# Varying an antibody Fv against an archaeal DUF2283 protein

An isoleucine at the end of a β-strand stands out in this site, offering both a hydrophobic side chain to lean on and a backbone open to hydrogen bonds. It belongs to the target, a DUF2283 domain-containing protein from Archaea, and the binder is an antibody Fv. Every structure and binding effect described here is computed rather than measured.

Target sequence: MKKTLKGKGEFVYDYKHDILTFKMQNRNYKKSIEFQNFVIDIDEKNYITGIRILDASKVFKIDKYILKNIIKGQFKAEVKNKIITITLNFVSKKRNKLVNLFDTKQNYVQQIIAPATQNISDSRVECATT

Starting binder: VH: QVQLQESGPGLVKPSETLSLTCTVSGFSIRINLWHWVRQAPGKGLEWLGVIAGNGNTDYNTPFTSRLTISVDTSKNQFSLKLSSVTAADTAVYYCARNKFGAFDHWGQGTLVTVSS VL: EIVLTQSPDFQSVTPKEKVTITCRASQSVGKDLHWYQQKPDQSPKLLIKHATTLQSGIPSRFSGSGSGTDFTLTINSLEAEDAATYYCQQTDDFPLTFGQGTKLEIK

The predicted pose of the binder on its target:
Amino acid sequence: MKKTLKGKGEFVYDYKHDILTFKMQNRNYKKSIEFQNFVIDIDEKNYITGIRILDASKVFKIDKYILKNIIKGQFKAEVKNKIITITLNFVSKKRNKLVNLFDTKQNYVQQIIAPATQNISDSRVECATT
Amino acid sequence: QVQLQESGPGLVKPSETLSLTCTVSGFSIRINLWHWVRQAPGKGLEWLGVIAGNGNTDYNTPFTSRLTISVDTSKNQFSLKLSSVTAADTAVYYCARNKFGAFDHWGQGTLVTVSS
Amino acid sequence: EIVLTQSPDFQSVTPKEKVTITCRASQSVGKDLHWYQQKPDQSPKLLIKHATTLQSGIPSRFSGSGSGTDFTLTINSLEAEDAATYYCQQTDDFPLTFGQGTKLEIK
Repeated sequence: MKKTLKGKGEFVYDYKHDILTFKMQNRNYKKSIEFQNFVIDIDEKNYITGIRILDASKVFKIDKYILKNIIKGQFKAEVKNKIITITLNFVSKKRNKLVNLFDTKQNYVQQIIAPATQNISDSRVECATT
Repeated sequence: QVQLQESGPGLVKPSETLSLTCTVSGFSIRINLWHWVRQAPGKGLEWLGVIAGNGNTDYNTPFTSRLTISVDTSKNQFSLKLSSVTAADTAVYYCARNKFGAFDHWGQGTLVTVSS
Repeated sequence: EIVLTQSPDFQSVTPKEKVTITCRASQSVGKDLHWYQQKPDQSPKLLIKHATTLQSGIPSRFSGSGSGTDFTLTINSLEAEDAATYYCQQTDDFPLTFGQGTKLEIK
């Protein structure tokens, strides 16, 4: 298995279009895998280093205002045997209080099987906000 | 509470297609991985294949030419079709949810008999 | 294809005794090995996930150990309701595979 890629990144929320984006810093985009509301971004070294979530407020069942005010979070991506597992955790600020967007013990998890046409190898990425 | 339930005909004639549906309630089929497993009478468990909410699949090697697994996210269901069946395909068929590898929820199972 | 071999195939056991079932993988599966219990005419039930983690709602008399190729399921004080067939399963590589099963009966 490849070494785990670790780094820093940021969440960016497009309020008007309801798109939540996470992008690891200093990585060069190469291609994407799209499914439903998720666009998984892959860099030139074939690591999953970003994700875009369309209709994010509906996907997470969370107010757009809370998504607009994310202050920290974590992104993890694993590829093993064509299975892609995305794990997200983020914290938002609402009226000067911290709000975990999910249950305090739970991350948001999404799993898919990569398309047969994708040349994706096993890897792991762990990334947090600065 | 996640629940899975298999449905479909219990009797299928040789050379025809076995068709089953698993209905998922209490959880979105889009999120995790979903499997079909079967068990011939008095025998062990045999993994058939897996599907994700994006429609992509992986099948056990002996079944790659005969097996089709599909998903209908609007109905929260996934289905199995096994073509050209023989008596060797008589089994209890289970659907199951994969959460990080482990199959933590299973349907009740449905017996399908292949007989003339 | 990773072959899982369980031992024993069958065991007749006195209540309250310790029971050990082993599962050997033909190649390393890390900790991606799970244990299921299946009673007659029932669906399999997850007992242990990732070799050692007890599934929620499972009695603490069940435990799992091992990594790589050699794994053990232990029942520390067998109860009558534990009469069942036990299967190990690996999820490290496709195709996913199960052991052949170990049937436990009560004397």

Binder residues carry a VH or VL label and are numbered sequentially along each chain, not by an antibody scheme. Unlabelled residues, such as that isoleucine, I113, are the target's.

At the start, CDR-H1 lies against Q110 and Q111, CDR-H2 gathers around I112 and I113, and CDR-H3 reaches T85 and V109. VL meets K80, N81 and I83. Each design is made from the current lead, the best so far, and compared with it.

## VH F100L

VH F100, in CDR-H3, rests against T85 and V109, and this design makes it a leucine. The variant is predicted to bind more tightly than the starting binder and becomes the current lead.

The leucine gives up T85, keeps V109 and adds a hydrogen bond from its backbone to Q111. A smaller hydrophobic side chain may let the loop settle closer to the strand.

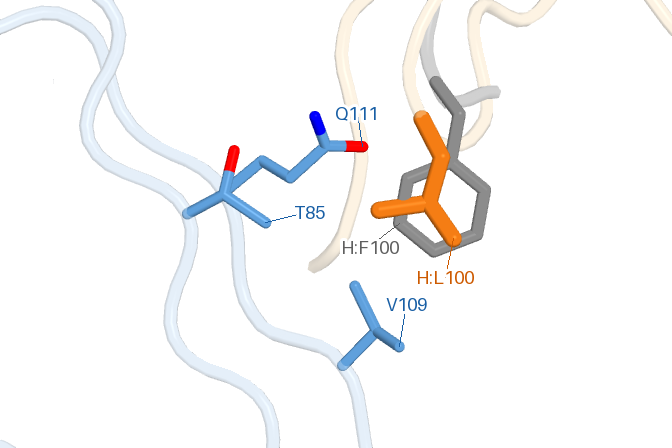
VH F100L, with the old side chain in gray, the new one in orange, and target T85, V109 and Q111 in blue. Only one of the repeated predictions is pictured each time, with dashes for its possible hydrogen bonds; a bond that most other predictions lack is treated as absent in the text.

## VH R30H/I31S

In CDR-H1, VH R30 touches and hydrogen-bonds to Q36, while its backbone bonds to Q110. The backbone of VH I31 bonds to Q110 and Q111. The predicted consequence of VH R30H/I31S is preserved binding, and the lead stays as it is.

The histidine trades Q36 for F35 and keeps the backbone bond to Q110. The serine loses Q110 but still pairs with the backbone of Q111. This stretch probably tolerates new side chains because much of its grip comes from the main chain.

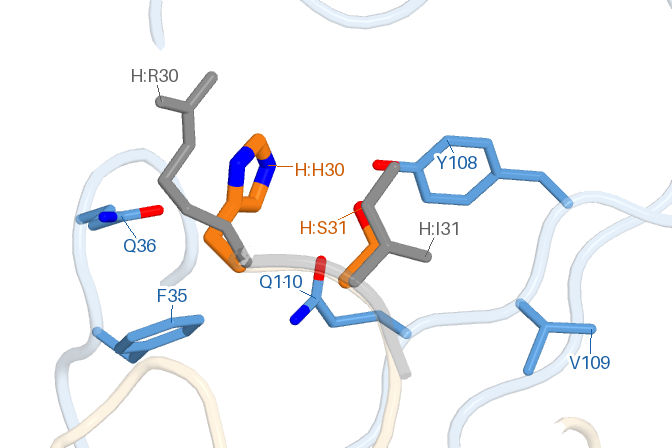
VH R30H/I31S beside target F35, Q36, V109 and Q110.

## VH V50F/N54F

Two CDR-H2 residues become phenylalanine. VH V50 sits against I113, while VH N54 touches F35 and I112 and hydrogen-bonds to the I113 backbone. In silico, the pair should lower affinity sharply, so it is dropped.

The variant cannot be placed reliably on the target. The rings may crowd the strand, and phenylalanine cannot supply asparagine's side-chain hydrogen bond, but the two effects are not separated here.

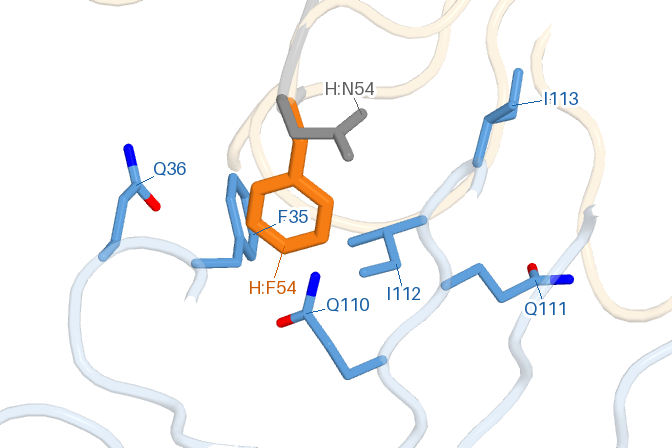
VH N54F, laid onto the lead's pose, near target F35, Q36, I112 and I113.

## VH G53L/VL D32S

VH G53 in CDR-H2 only grazes F35, and VL D32 in CDR-L1 forms a salt bridge with K80. Against the target, the VH G53L/VL D32S variant is expected to perform far worse than the current lead.

No dependable binding geometry emerges. Leucine may strain a turn suited to glycine, and serine removes the charge facing K80. Either or both could be responsible.

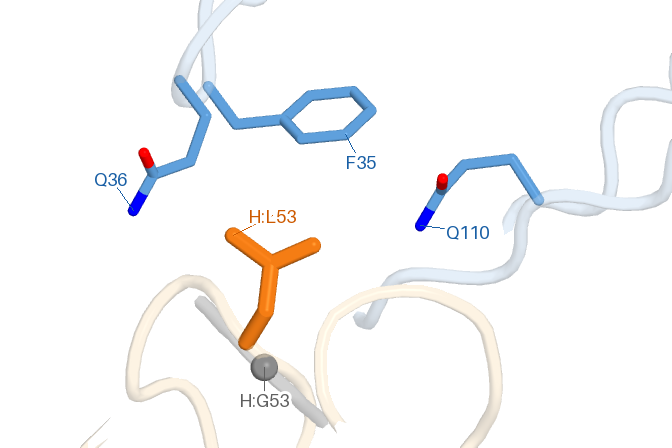
VH G53L with target F35, Q36 and Q110.

## VH N32K

VH N32 in CDR-H1 hydrogen-bonds to Q111. The variant with lysine here is predicted to bind much less tightly than the current lead.

Its placement is uncertain, leaving no new contacts to read. Plausibly, a long, positively charged side chain is costly to bury where it has no acidic partner.

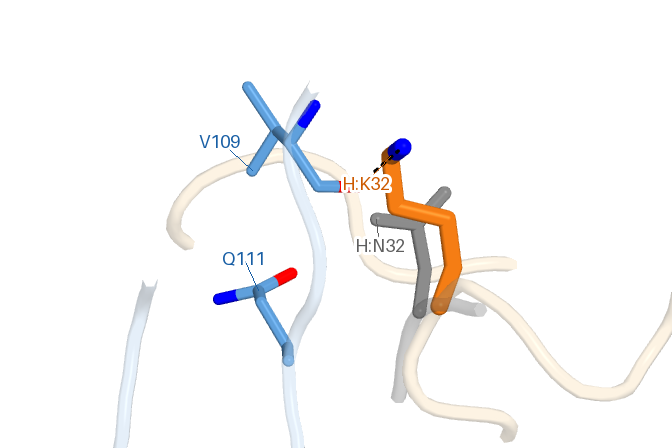
VH N32K next to target V109 and Q111.

## VH A52Y

VH A52 in CDR-H2 nestles against I112 and I113. The computed consequence of putting tyrosine there is greatly weakened binding.

The complex has no trustworthy arrangement. The likely cause is size, since a space that fits a methyl group may have no room for a phenol ring.

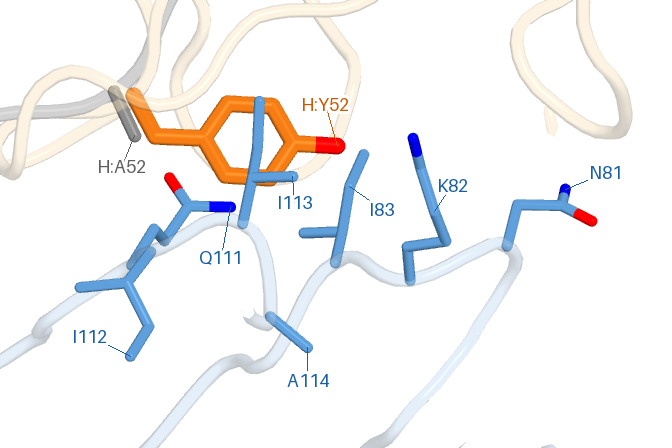
VH A52Y, laid onto the lead's pose, among target I83, Q111, I112, I113 and A114.

## VH N54Q/N56Y

Both of these CDR-H2 asparagines hydrogen-bond to the I113 backbone. VH N54 also touches F35 and I112, and VH N56 leans on I113. In silico, VH N54Q/N56Y should cut affinity steeply.

How this variant would sit is unresolved. Bonds to a backbone demand precise reach, and both the longer glutamine and the bulky tyrosine could miss it. Neither change can be blamed alone.

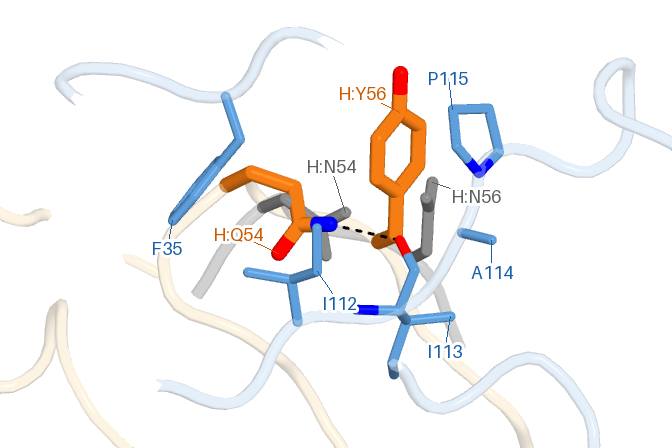
VH N54Q/N56Y alongside target F35 and I112 through P115.

## VH D58I

VH D58 in CDR-H2 forms a salt bridge with K82 and here becomes isoleucine. The variant is predicted to perform better against the target than the current lead, so the change is carried forward with VH F100L.

The salt bridge disappears, and the isoleucine settles against I113. An exposed charge pair competes with water and often contributes little, so covering more of I113 is probably the better trade.

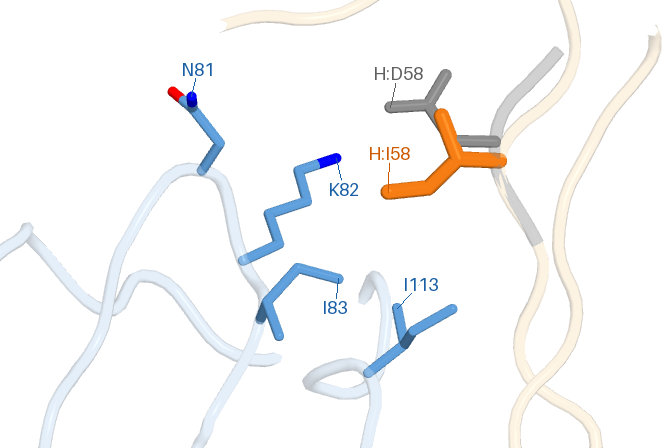
VH D58I with target N81, K82, I83 and I113.

## VH R30T/A52S

In the current lead, VH R30 touches Q36 and bonds to Q110 through its backbone, while VH A52 meets I112 and I113. The VH R30T/A52S variant is predicted to bind much more tightly, and both changes join the lead.

The threonine keeps the arginine's contacts. The serine keeps the alanine's and adds a hydrogen bond to the I113 backbone, while nearby VH N56 gains one to the A114 backbone. A small hydroxyl fastening CDR-H2 to the strand is an appealing explanation, but the gain belongs to the pair.

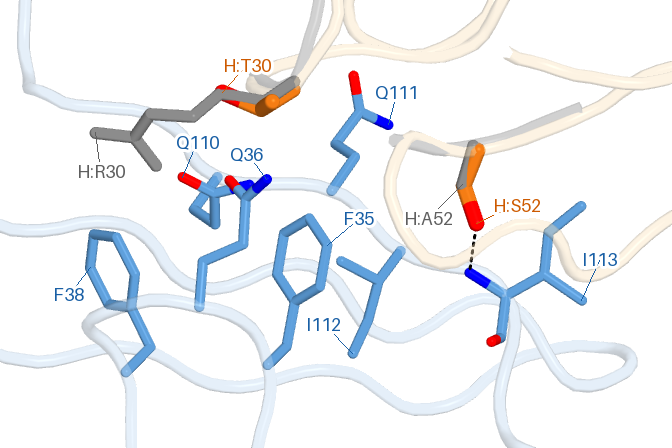
VH R30T/A52S near target Q36, Q110, I112 and I113.

## VH G53I

This design puts isoleucine in place of VH G53, which lightly brushes F35. The modelled consequence is weakened binding, and the glycine stays.

The isoleucine reaches Q36, while VH T30 loses its own contact there. The added bulk seems to displace an existing interaction, and a branched residue may also suit the turn less well than glycine.

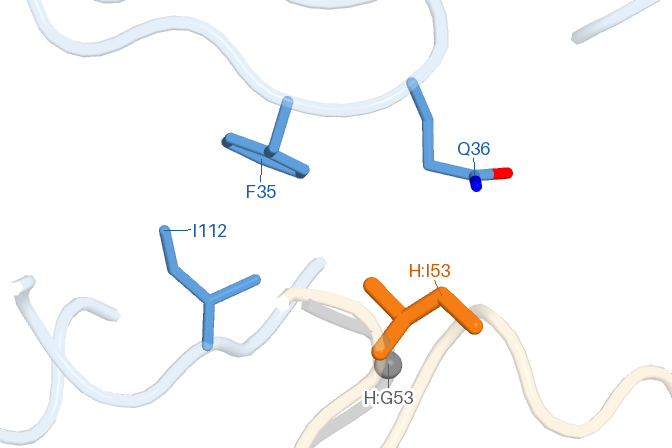
VH G53I beside target F35, Q36 and I112.

## VH N32L

VH N32, hydrogen-bonded to Q111, now becomes leucine. In silico, this should leave affinity about the same, and the lead keeps its asparagine.

The leucine lies against V109 and Q111, apparently making up for the lost bond with nonpolar contact. Together with the lysine result, this suggests that the position accepts an uncharged side chain of about asparagine's size.

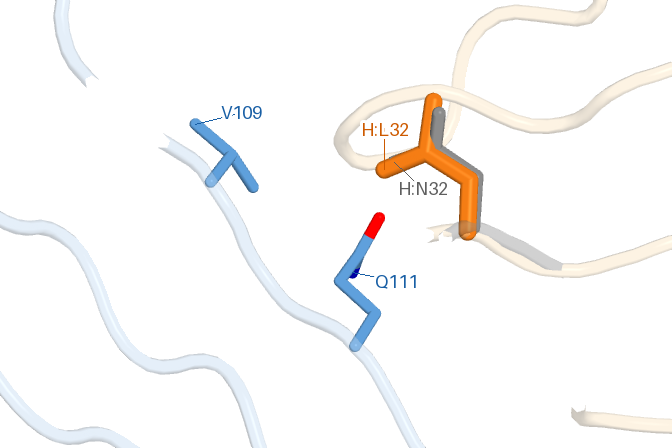
VH N32L with target V109 and Q111.

## VH S52V

VH S52 touches I112 and I113 and hydrogen-bonds to the I113 backbone. Against the target, the valine variant is expected to perform far worse than the current lead.

No convincing bound structure is found. Valine lacks the hydroxyl, but so does the alanine that earlier leads accommodate. Its branched bulk is therefore the likelier problem, in keeping with the tyrosine result.

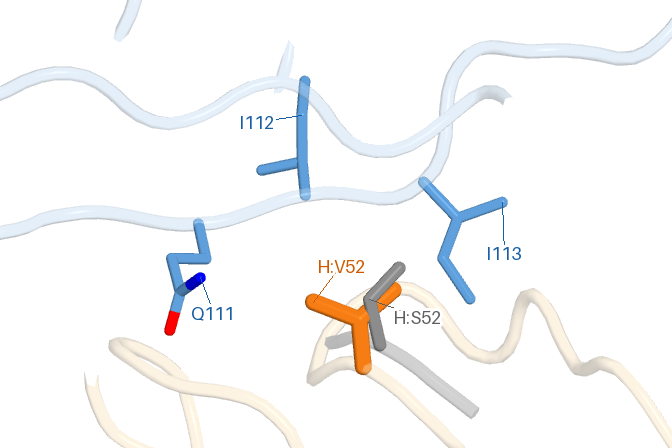
VH S52V next to target Q111, I112 and I113.

## VH V50Y

VH V50, which rests on I113, changes to tyrosine. This variant is predicted to bind far less tightly than the current lead.

Its position on the target cannot be pinned down. Both designs with an aromatic residue here fare badly, which suggests that a ring overfills the space beside I113.

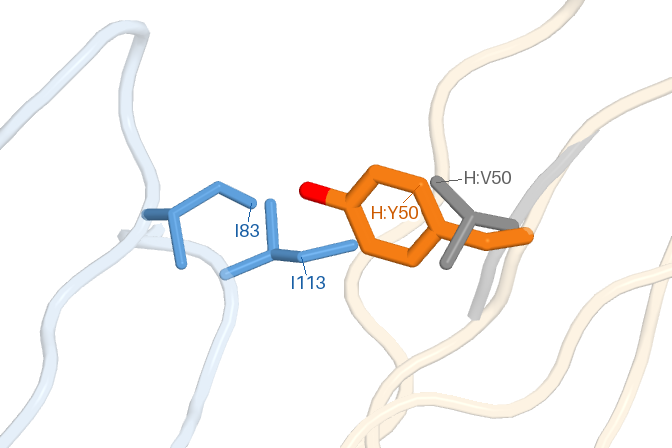
VH V50Y, laid onto the lead's pose, with target I83 and I113.

## VH N54Y

In the current lead, VH N54 touches F35 and hydrogen-bonds to the I113 backbone. The predicted consequence of a tyrosine here is much weaker binding.

The tyrosine lies against Q36 and makes neither of those contacts. VH T30 also loses Q36, and VH N56 loses its bond to A114. The large ring appears to unsettle the surrounding network as well as its own position.

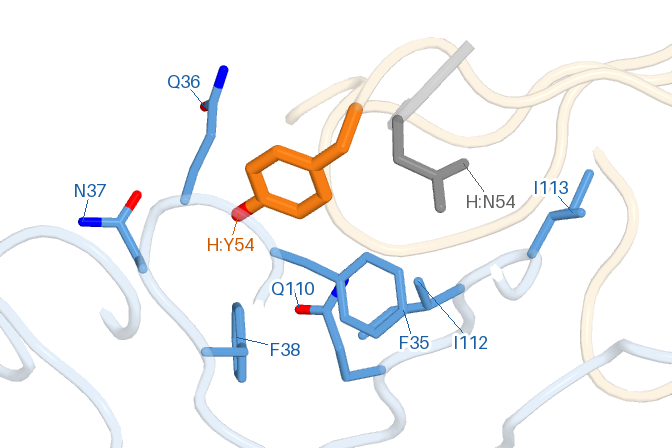
VH N54Y among target F35, Q36, I112 and I113.

## VL D32Q

Glutamine replaces VL D32, a salt-bridge partner of K80. In silico, the change should lower affinity substantially.

The glutamine finds no lasting contact with the target, and the binder shifts position. Unlike the dispensable pairing with K82, this salt bridge seems to help orient the Fv.

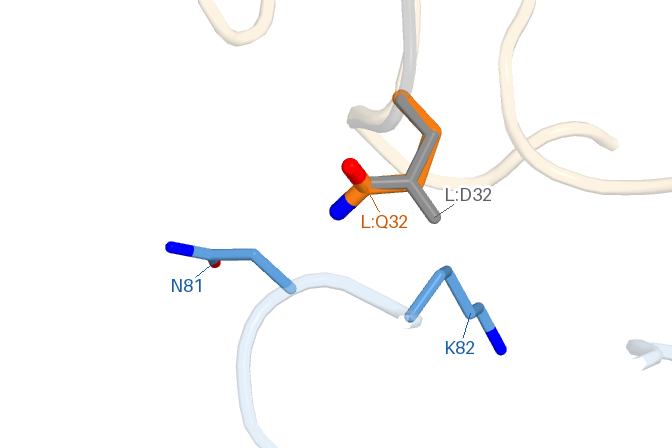
VL D32Q, with the lead laid onto the variant's pose, near target N81 and K82.

## VH N54T/VL F94L

VH N54 contacts F35 and the I113 backbone, while VL F94 in CDR-L3 covers N81 and I83. The VH N54T/VL F94L variant is predicted to perform worse than the current lead and is set aside.

The threonine keeps F35 and the hydrogen bond and adds I112, but VH N56 loses its bond to A114. The leucine holds N81 and no longer reaches I83. Either loss could explain the decline.

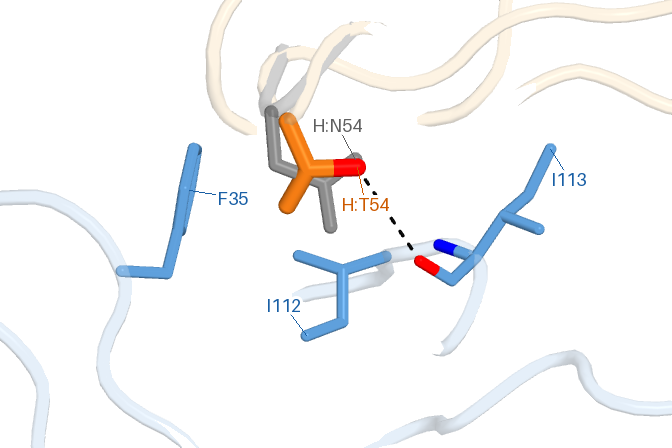
VH N54T beside target F35, I112 and I113.

## The overall lead: VH R30T/A52S/D58I/F100L

The best design of the series carries these four VH changes with VL unaltered. It is predicted to bind far more tightly than the start, with a confidently modelled interface.

Final binder: VH: QVQLQESGPGLVKPSETLSLTCTVSGFSITINLWHWVRQAPGKGLEWLGVISGNGNTIYNTPFTSRLTISVDTSKNQFSLKLSSVTAADTAVYYCARNKLGAFDHWGQGTLVTVSS VL: EIVLTQSPDFQSVTPKEKVTITCRASQSVGKDLHWYQQKPDQSPKLLIKHATTLQSGIPSRFSGSGSGTDFTLTINSLEAEDAATYYCQQTDDFPLTFGQGTKLEIK

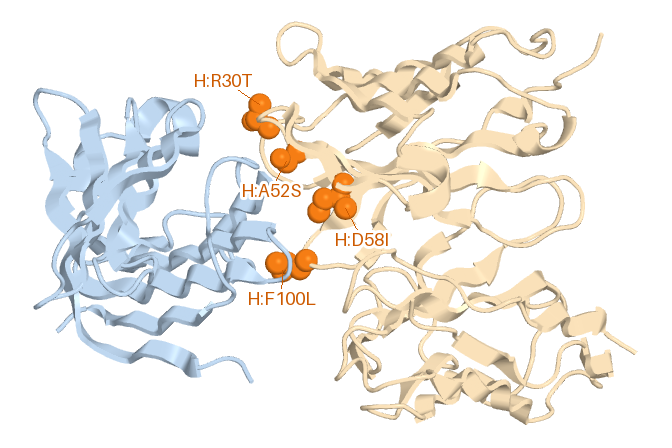
The whole final complex, with the target in pale blue, the binder in pale orange and the VH R30T/A52S/D58I/F100L side chains as orange spheres.

## What this target wants from a binder

The predictions favor a CDR-H2 that serves both the side chain and the backbone of I113. Aliphatic VH V50 and VH I58 supply hydrophobic cover. Short, polar VH S52, VH N54 and VH N56 bond to the backbone, and glycine is preferred at VH 53.

Along V109 to Q111, they favor main-chain hydrogen bonds from VH 30, 31 and 100. Side chains have some freedom at VH 30 and 31, either asparagine or leucine suits VH 32, and leucine is preferred to phenylalanine at VH 100. On the other side of the site, they favor keeping acidic VL D32 against K80. VL D92 shares that lysine but is untested, and the case for aromatic VL F94 over I83 rests on a paired change.

The changes to avoid, by these predictions, are aromatic rings at VH 50, 52 or 54, branched bulk at VH 52 or 53, lysine at VH 32, and loss of the negative charge at VL 32.